# Redesigning a Minibinder Against a Bacterial Tautomerase

The target is a tautomerase from the FCB group of bacteria, and the sequence used here may be one domain of it. Its chosen site poses a mixed chemical problem. An exposed β-strand offers backbone groups that need hydrogen-bonding partners, nearby helices present a greasy surface that must be covered, and several arginines bring positive charge to the rim. A binder has to meet all three demands with one small fold.

Structures and outcomes alike are computed predictions, untested at the bench, so whether any of these designs really binds is unknown.

Target sequence: MDRWGHWHRHITTDLVQTTRRVAMPYVNVRILKGRSREQKAQLVDVITTALADICNAPVAGTHVVIDEVDRENWAVAGQLVADRDG

Starting binder, 63 residues: MSKEEFDNDDKWVFLKLTAPDEEGGSPPLEMSIREEADSEEGVEAIRRALIVIFRLALKILSQ

Folding the sequences together gives this model.
Amino acid sequence: MDRWGHWHRHITTDLVQTTRRVAMPYVNVRILKGRSREQKAQLVDVITTALADICNAPVAGTHVVIDEVDRENWAVAGQLVADRDG
Amino acid sequence: MSKEEFDNDDKWVFLKLTAPDEEGGSPPLEMSIREEADSEEGVEAIRRALIVIFRLALKILSQ
Repeated sequence: MDRWGHWHRHITTDLVQTTRRVAMPYVNVRILKGRSREQKAQLVDVITTALADICNAPVAGTHVVIDEVDRENWAVAGQLVADRDG
Repeated sequence: MSKEEFDNDDKWVFLKLTAPDEEGGSPPLEMSIREEADSEEGVEAIRRALIVIFRLALKILSQ
């Protein structure tokens, strides 16, 4: 059963101090390759909108980068995703 | 470590959230956000936003 609470328990916070703050939200999304351009466009839109609505982040300054990773380049428990049947 | 509490308005926050996959435990999605927060309330807002975004992302990506 996939509940939002399960995802919440995996959140980690790392604080990176800099000498000068820059007010530009940056979101990195790492996913397995295979999603459509339309899905990716929808994703970046909901990310930007949520940051604006919840954090008052400026839409114009919000960066979203999608890193698509081939199944041959992602491994879990020592096994490539490309080699798994499921 | 005994240190006095500091209120620092120039914090950069990095939050990362990964989704457990189906069987086998492979995460199908990893998201991280880098945003400046100048208060505990700002950090909490960023955390809430990430959770909302992650939920919506899983829905979009599962179609």

In the starting model, the binder's second strand (E30 to E36) runs along the target strand Y26 to L32, and its helix (A49 to L61) covers target residues such as V46, I47, L51 and I54. Each mutant below is compared with the reference, the best design so far.

1. The first mutant carries D10E, F54L and A57M. In the reference, loop residue D10 only grazes the target's R21, helix residue F54 has no lasting contact, and A57, also on the helix, brushes the target's L43. When the three substitutions are introduced into the reference, predicted binding is weakened. The model does not place this mutant convincingly, so its contacts cannot be read and the cause stays open. D10E at least preserves the negative charge. The reference stands.

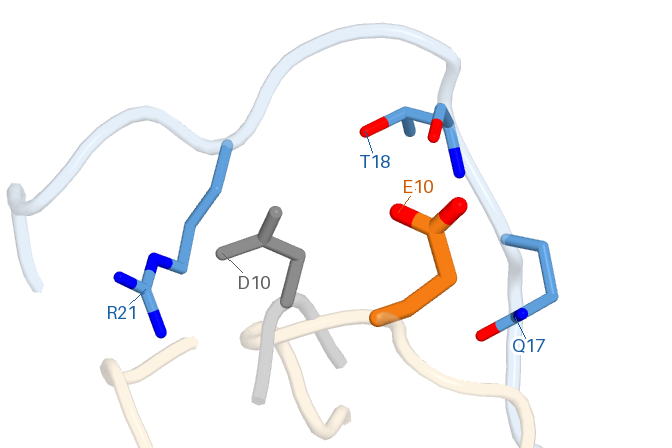
Close-up of D10E, with the variant laid onto the earlier design's pose: old side chain gray, new one orange, and target residues Q17, T18 and R21 blue. Each close-up shows one of several predicted models, with close polar atoms joined by dashes; the description keeps to bonds found in a majority of the models.

2. The next substitutions are I53L and Q63M. Binder I53 sits on the helix against the target's I47, A50 and L51, while Q63, at the chain's end, lightly touches the target's Q39. In this variant, the binder's hold on the target is predicted to be far weaker. No reliable pose emerges to show why. Leucine is about as greasy as isoleucine, so a change of shape at 53 is a likelier culprit than lost hydrophobicity, though Q63M may contribute. The reference is kept.

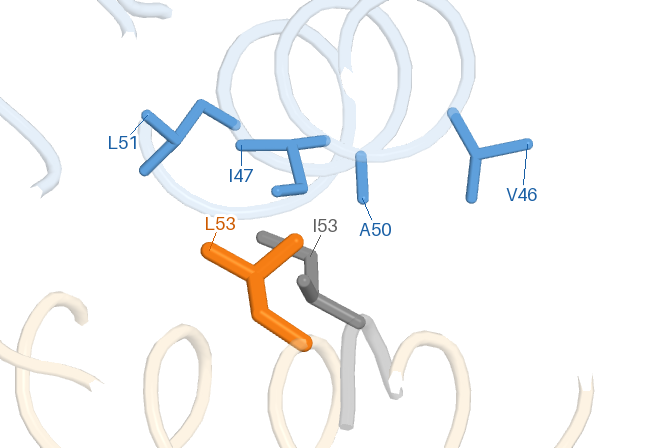
Close-up of I53L, with target residues V46, I47, A50 and L51.

3. This mutant combines A19M, R47T and F54V. A19, on the first strand, and F54, on the helix, have no steady target contact, and helix residue R47 just reaches the target's I11. Swap in all three and the binder ends up, by prediction, a much weaker binder. The modelled pose is again too uncertain to interpret, and nothing separates the three changes. None is carried forward.

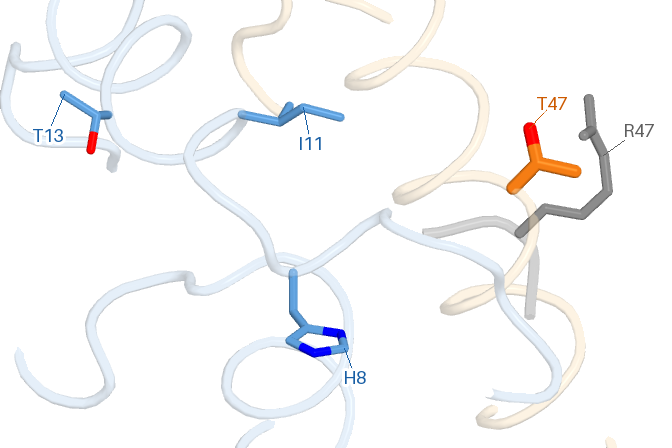
Close-up of R47T, with target residues H8, I11 and T13.

4. Here the substitutions are S26E, in a loop, and G42Q, at the start of the helix. Neither S26 nor G42 has a steady contact with the target. Against the reference, the variant wins on predicted affinity. E26 now forms a salt bridge with the target's R84 and packs on its V81, whereas Q42 still makes no steady contact. The pose also shifts, bringing binder W12 against the target's V22. An acid meeting an arginine plausibly helps, but the two changes were not separated. Both enter the new reference.

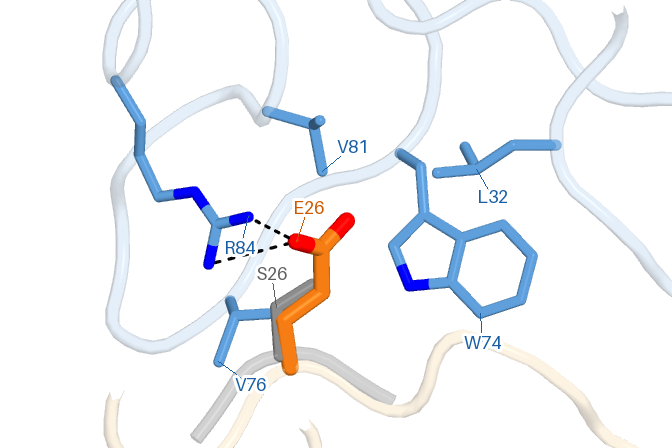
Close-up of S26E, with target residues L32, W74, V76, V81 and R84.

5. F6G and S32W come next. Loop residue F6 grazes the target's T19, and S32, in the second strand, shares a backbone-to-backbone hydrogen bond with the target's N28. When both are introduced into the reference, binding is predicted to weaken. W32 keeps the backbone bond and adds packing on N28, while G6 touches nothing steadily. Elsewhere the salt bridge between binder E26 and the target's R84 disappears, and losing that charge pair may outweigh the extra packing. The reference is unchanged.

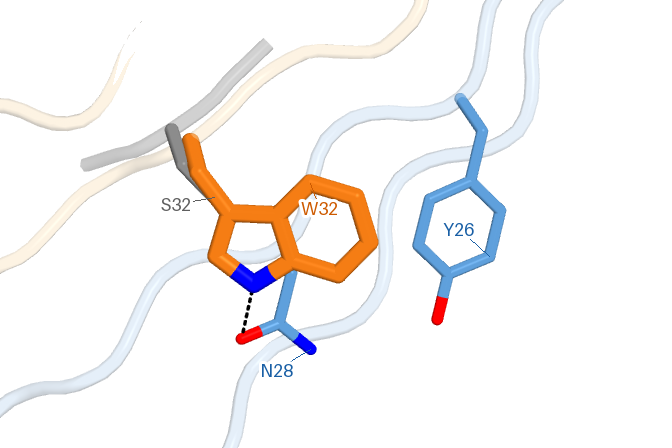
Close-up of S32W, with target residues Y26 and N28.

6. The substitutions are E30P and F54A. Strand residue E30 meets the target's R30 twice, through a backbone-to-backbone hydrogen bond and a salt bridge. F54 now packs on the target's W7. In this variant, the binder's hold on the target is predicted to be far weaker. The pose is too doubtful to list new contacts, but proline cannot supply the negative charge that paired with R30, which may be part of the cause. F54A could also matter. Neither is kept.

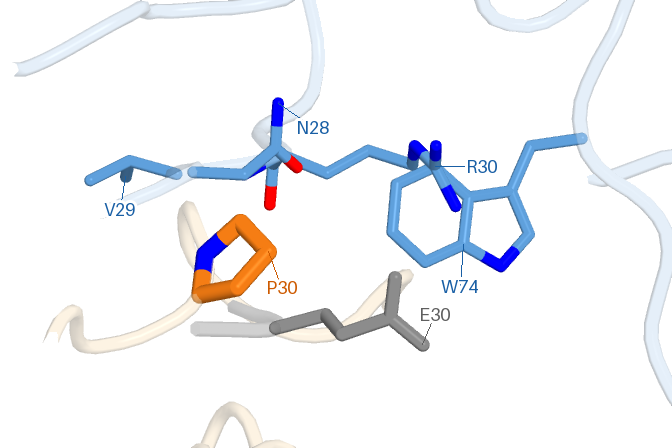
Close-up of E30P, with the variant laid onto the earlier design's pose and target residues N28, V29, R30 and W74.

7. This mutant trims two neighbors on the second strand, with I33V and E35A. I33 packs on the target's V27 and L51, and E35 lies against its P25. Swap in both and the binder ends up a stronger binder, by prediction. V33 keeps V27 but gives up L51, and A35 still packs on P25. In the shifted pose, binder E36 gains a backbone-to-backbone hydrogen bond with the target's A23, and binder Q42 packs on R20 and R21, though W12 loses V22. A small nonpolar residue may simply suit P25 better than a charged one. Both substitutions are carried forward.

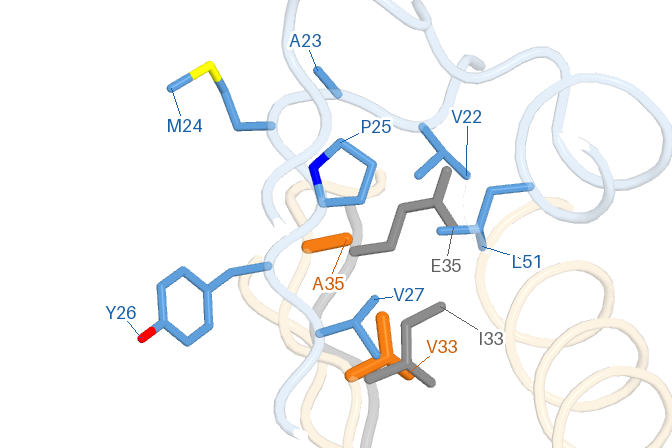
Close-up of E35A and I33V, with target residues V22, A23, M24, P25, Y26, V27 and L51.

8. A35M and E36F add bulk to the same strand. A35 packs on the target's P25, and E36 both packs on A23 and pairs with it backbone to backbone. Against the reference, the variant ties on predicted affinity. M35 stays on P25, but F36 trades its A23 contacts for packing on the target's R21. The pose shifts, Q42 leaves R20 and R21, and binder I46 leaves V22. New aromatic packing may be offset by these losses. The reference stays.

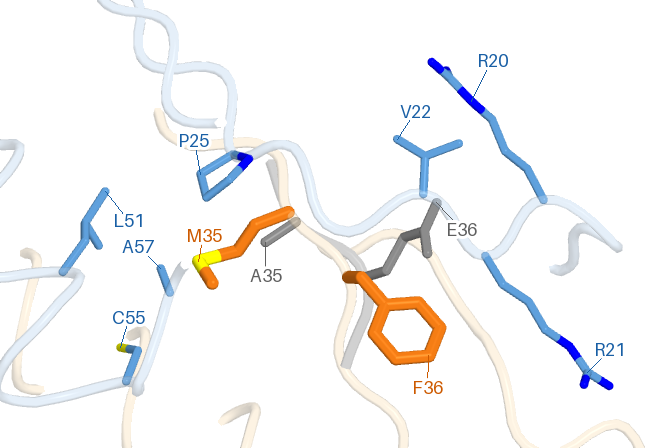
Close-up of A35M and E36F, with the old binder laid onto the new pose and target residues R20, R21, V22, P25, L51, C55 and A57.

9. The substitutions are M31Y and L61V. Strand residue M31 packs on the target's V29 and I47. Helix residue L61 packs on I31 and R35, and its backbone hydrogen-bonds to R35. When both are introduced into the reference, predicted binding is greatly weakened. The contacts cannot be read with confidence. Tyrosine brings a polar hydroxyl to a greasy spot, which may hurt, but the shorter valine could be equally to blame. Neither is retained.

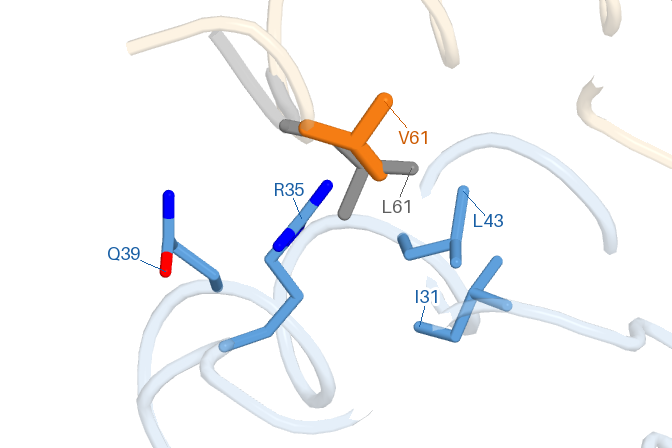
Close-up of L61V, with target residues I31, R35, Q39 and L43.

10. D21W and L61F both install aromatic rings. Loop residue D21 holds a salt bridge with the target's R84 in the reference, and L61 has the contacts with I31 and R35 just described. In this variant, the binder's hold on the target is predicted to be essentially unchanged. W21 packs on V76, V81 and R84, and F61 reaches I31, R35, Q39 and L43 but loses its backbone bond to R35. Small contacts also rearrange around binder residues L29, Q42 and I60. Packing gained may roughly balance polar contacts lost. The reference stays.

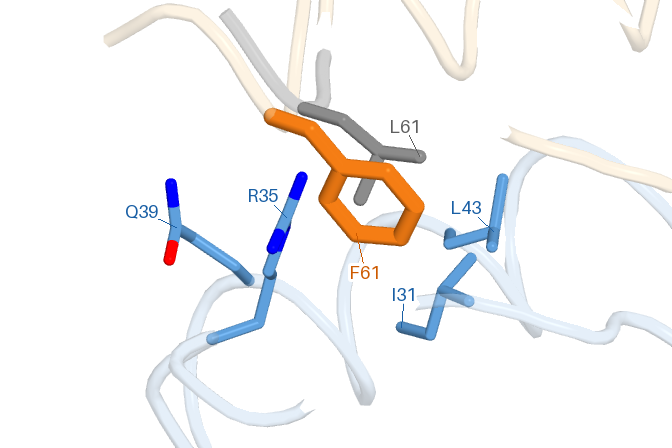
Close-up of L61F, with target residues I31, R35, Q39 and L43.

11. Next are L29I, on the second strand, and A57T, on the helix. L29 makes only light contact with the target's V29, R30, I31 and W74, and A57 brushes L43. Swap in both and the binder is predicted to bind much like the reference. I29 now packs on I31 and T57 on L43, but in the shifted pose Q42 loses R20 and L61 loses its backbone bond to R35. These exchanges may cancel. Nothing is carried forward.

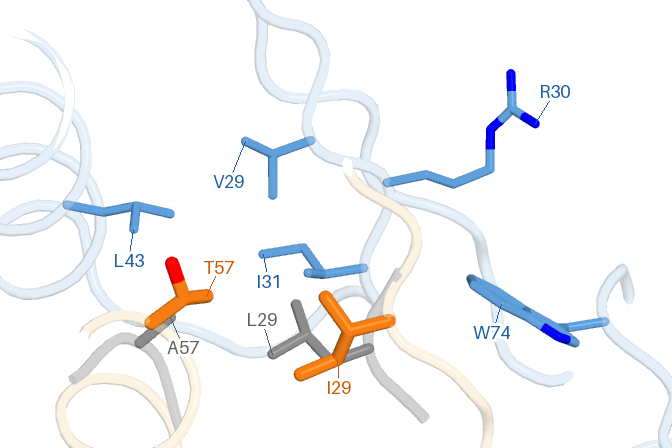
Close-up of L29I and A57T, with target residues V29, R30, I31, L43 and W74.

12. D21E lengthens an acid, and E36R reverses a charge. D21 pairs with the target's R84, and E36 packs on A23 and shares a backbone bond with it. Against the reference, the variant ties on predicted affinity. Every one of these contacts survives. E21 keeps the negative charge that R84 calls for, and the backbone bond at 36 does not depend on side-chain charge, which fits the tie. The reference is kept.

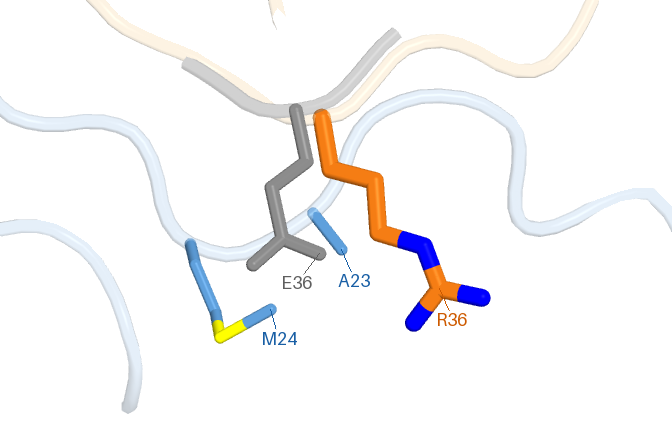
Close-up of E36R, with target residues A23 and M24.

13. This mutant has S32T, R34I and R47I. Strand residues S32 and R34 make backbone-to-backbone hydrogen bonds with the target's N28 and Y26, and helix residue R47 has no steady contact. When the three are introduced into the reference, predicted binding is left essentially unchanged. Both backbone bonds persist, and I34 also packs on Y26. Some packing is lost elsewhere, from M31 to I47, Q42 to R21 and I53 to L51. Preserved backbone pairing may explain the tolerance. The reference does not change.

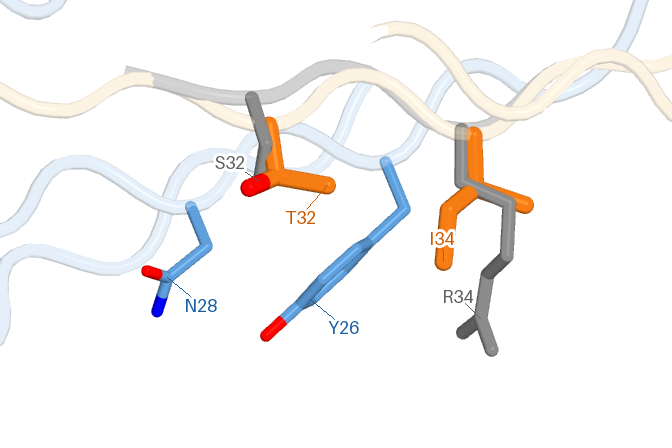
Close-up of R34I and S32T, with target residues Y26 and N28.

14. R34I returns, now with I46V and V52L on the helix. R34 pairs with the target's Y26 through its backbone, I46 packs on V22, and V52 packs on I54. In this variant, the binder's hold on the target is predicted to be about the same. I34 keeps the backbone bond, V46 touches C55 as well as V22, and L52 only grazes I54. M31 also loses I47, and Q42 loses R20. Gains and losses are mixed, in keeping with the result. No substitution is adopted.

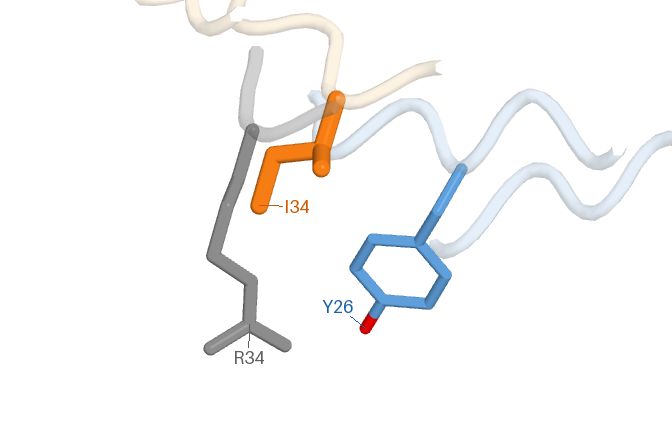
Close-up of R34I, with target residue Y26.

15. The substitutions are M31F, A35E and Q42R. M31 packs on the target's V29 and I47, and A35 on P25. The side chain of Q42 hydrogen-bonds to the backbone of R20 and packs on R20, R21 and V22. Swap in all three and the binder ends up, by prediction, a far weaker binder. F31 keeps its contacts and adds L43, and E35 stays on P25, but R42 moves to C55 and the pose shifts. E36 loses A23, and binder A45 loses C55. Placing another positive charge near R20 and R21 may be unfavorable, though the three changes remain entangled. All are dropped.

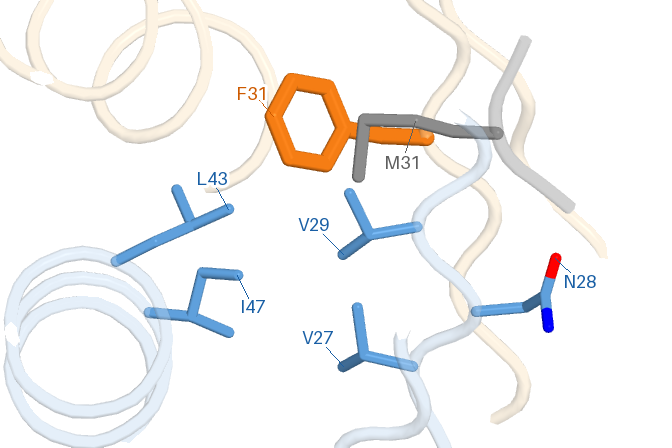
Close-up of M31F, with target residues V27, N28, V29, L43 and I47.

16. P27G and A37V alter loops, and I46V returns on the helix. P27 grazes the target's L32 and R35, A37 has no steady contact, and I46 packs on V22. Against the reference, the variant wins on predicted affinity. G27 still grazes L32, V37 lightly touches V22, and V46 packs on V22 and C55. The backbone of binder E26 now hydrogen-bonds to R35. That extra polar contact may help, but the trio cannot be divided, and I46V gave no visible gain in its earlier company. All three join the reference.

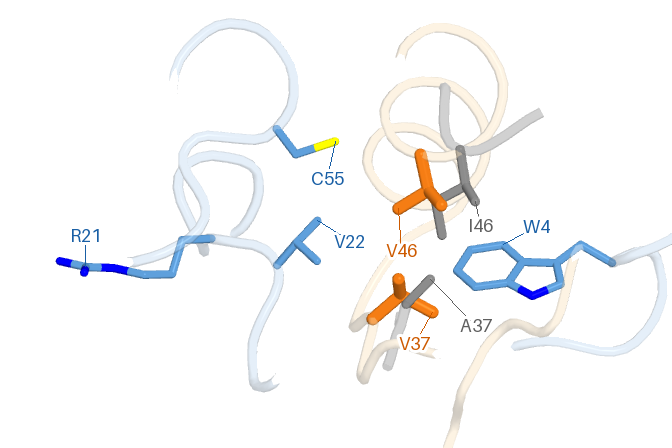
Close-up of I46V and A37V, with target residues W4, R21, V22 and C55.

17. The last mutant carries P28V, S32L and A49S. Loop residue P28 packs on the target's L32 and W74, S32 pairs with N28 through its backbone, and helix residue A49 packs on I54. When these are introduced into the reference, binding is predicted to weaken greatly. V28 keeps W74 but loses L32, while L32 of the binder keeps its backbone bond and S49 stays on I54. E30 no longer packs on R30, nor I53 on L51. The thinner nonpolar packing may contribute, but no single substitution can be blamed. The reference stands.

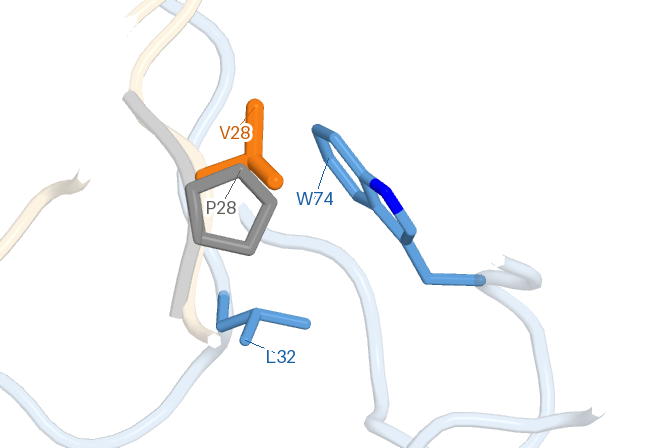
Close-up of P28V, with target residues L32 and W74.

The overall best is therefore the mutant from paragraph 16, predicted to be far better than the starting design. It carries S26E, P27G, I33V, E35A, A37V, G42Q and I46V.

Final binder: MSKEEFDNDDKWVFLKLTAPDEEGGEGPLEMSVRAEVDSEEQVEAVRRALIVIFRLALKILSQ

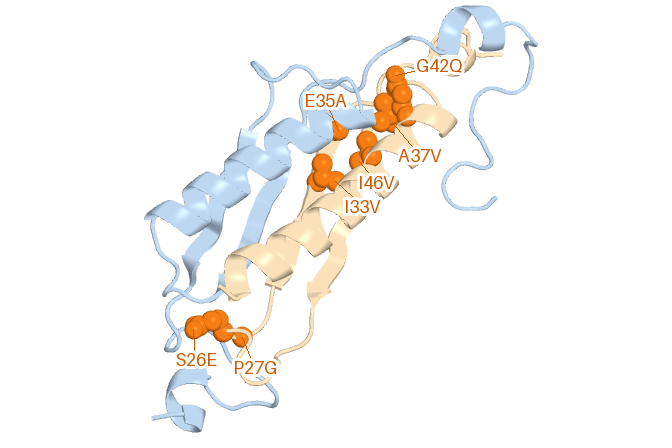
The whole final complex, with the target pale blue, the binder pale orange, and the side chains that differ from the start shown as orange spheres.

What does this target want from a binder? First, the predictions favor a strand that pairs with its exposed edge. Binder positions 30, 32, 34 and 36 do this through their backbones, so several side chains are tolerated: serine or threonine at 32, arginine or isoleucine at 34, and glutamate, phenylalanine or arginine at 36. Tolerance has limits, since tryptophan and leucine at 32 appear only in losing combinations.

Second, the arginines favor acids. E30 faces R30, D21 or E21 faces R84, and D38 pairs with R20 in the final model. Tryptophan at 21 also holds up, so a salt bridge is not the only answer there. Glutamine at 42 suits the backbone of R20 and R21; arginine there is suspect.

Third, the greasy surface favors fitted nonpolar side chains: methionine at 31, valine at 33, alanine or methionine at 35, valine at 46, isoleucine at 53, and leucine or phenylalanine at 61. Proline at 28 covers L32 and W74.

Finally, the predictions advise caution with proline at 30, tyrosine or phenylalanine at 31, glutamate at 35, leucine at 53, valine at 61, and any replacement of F54 by leucine, valine or alanine. Each appeared only in weaker mutants, but always with companions, so these are warnings rather than proven faults.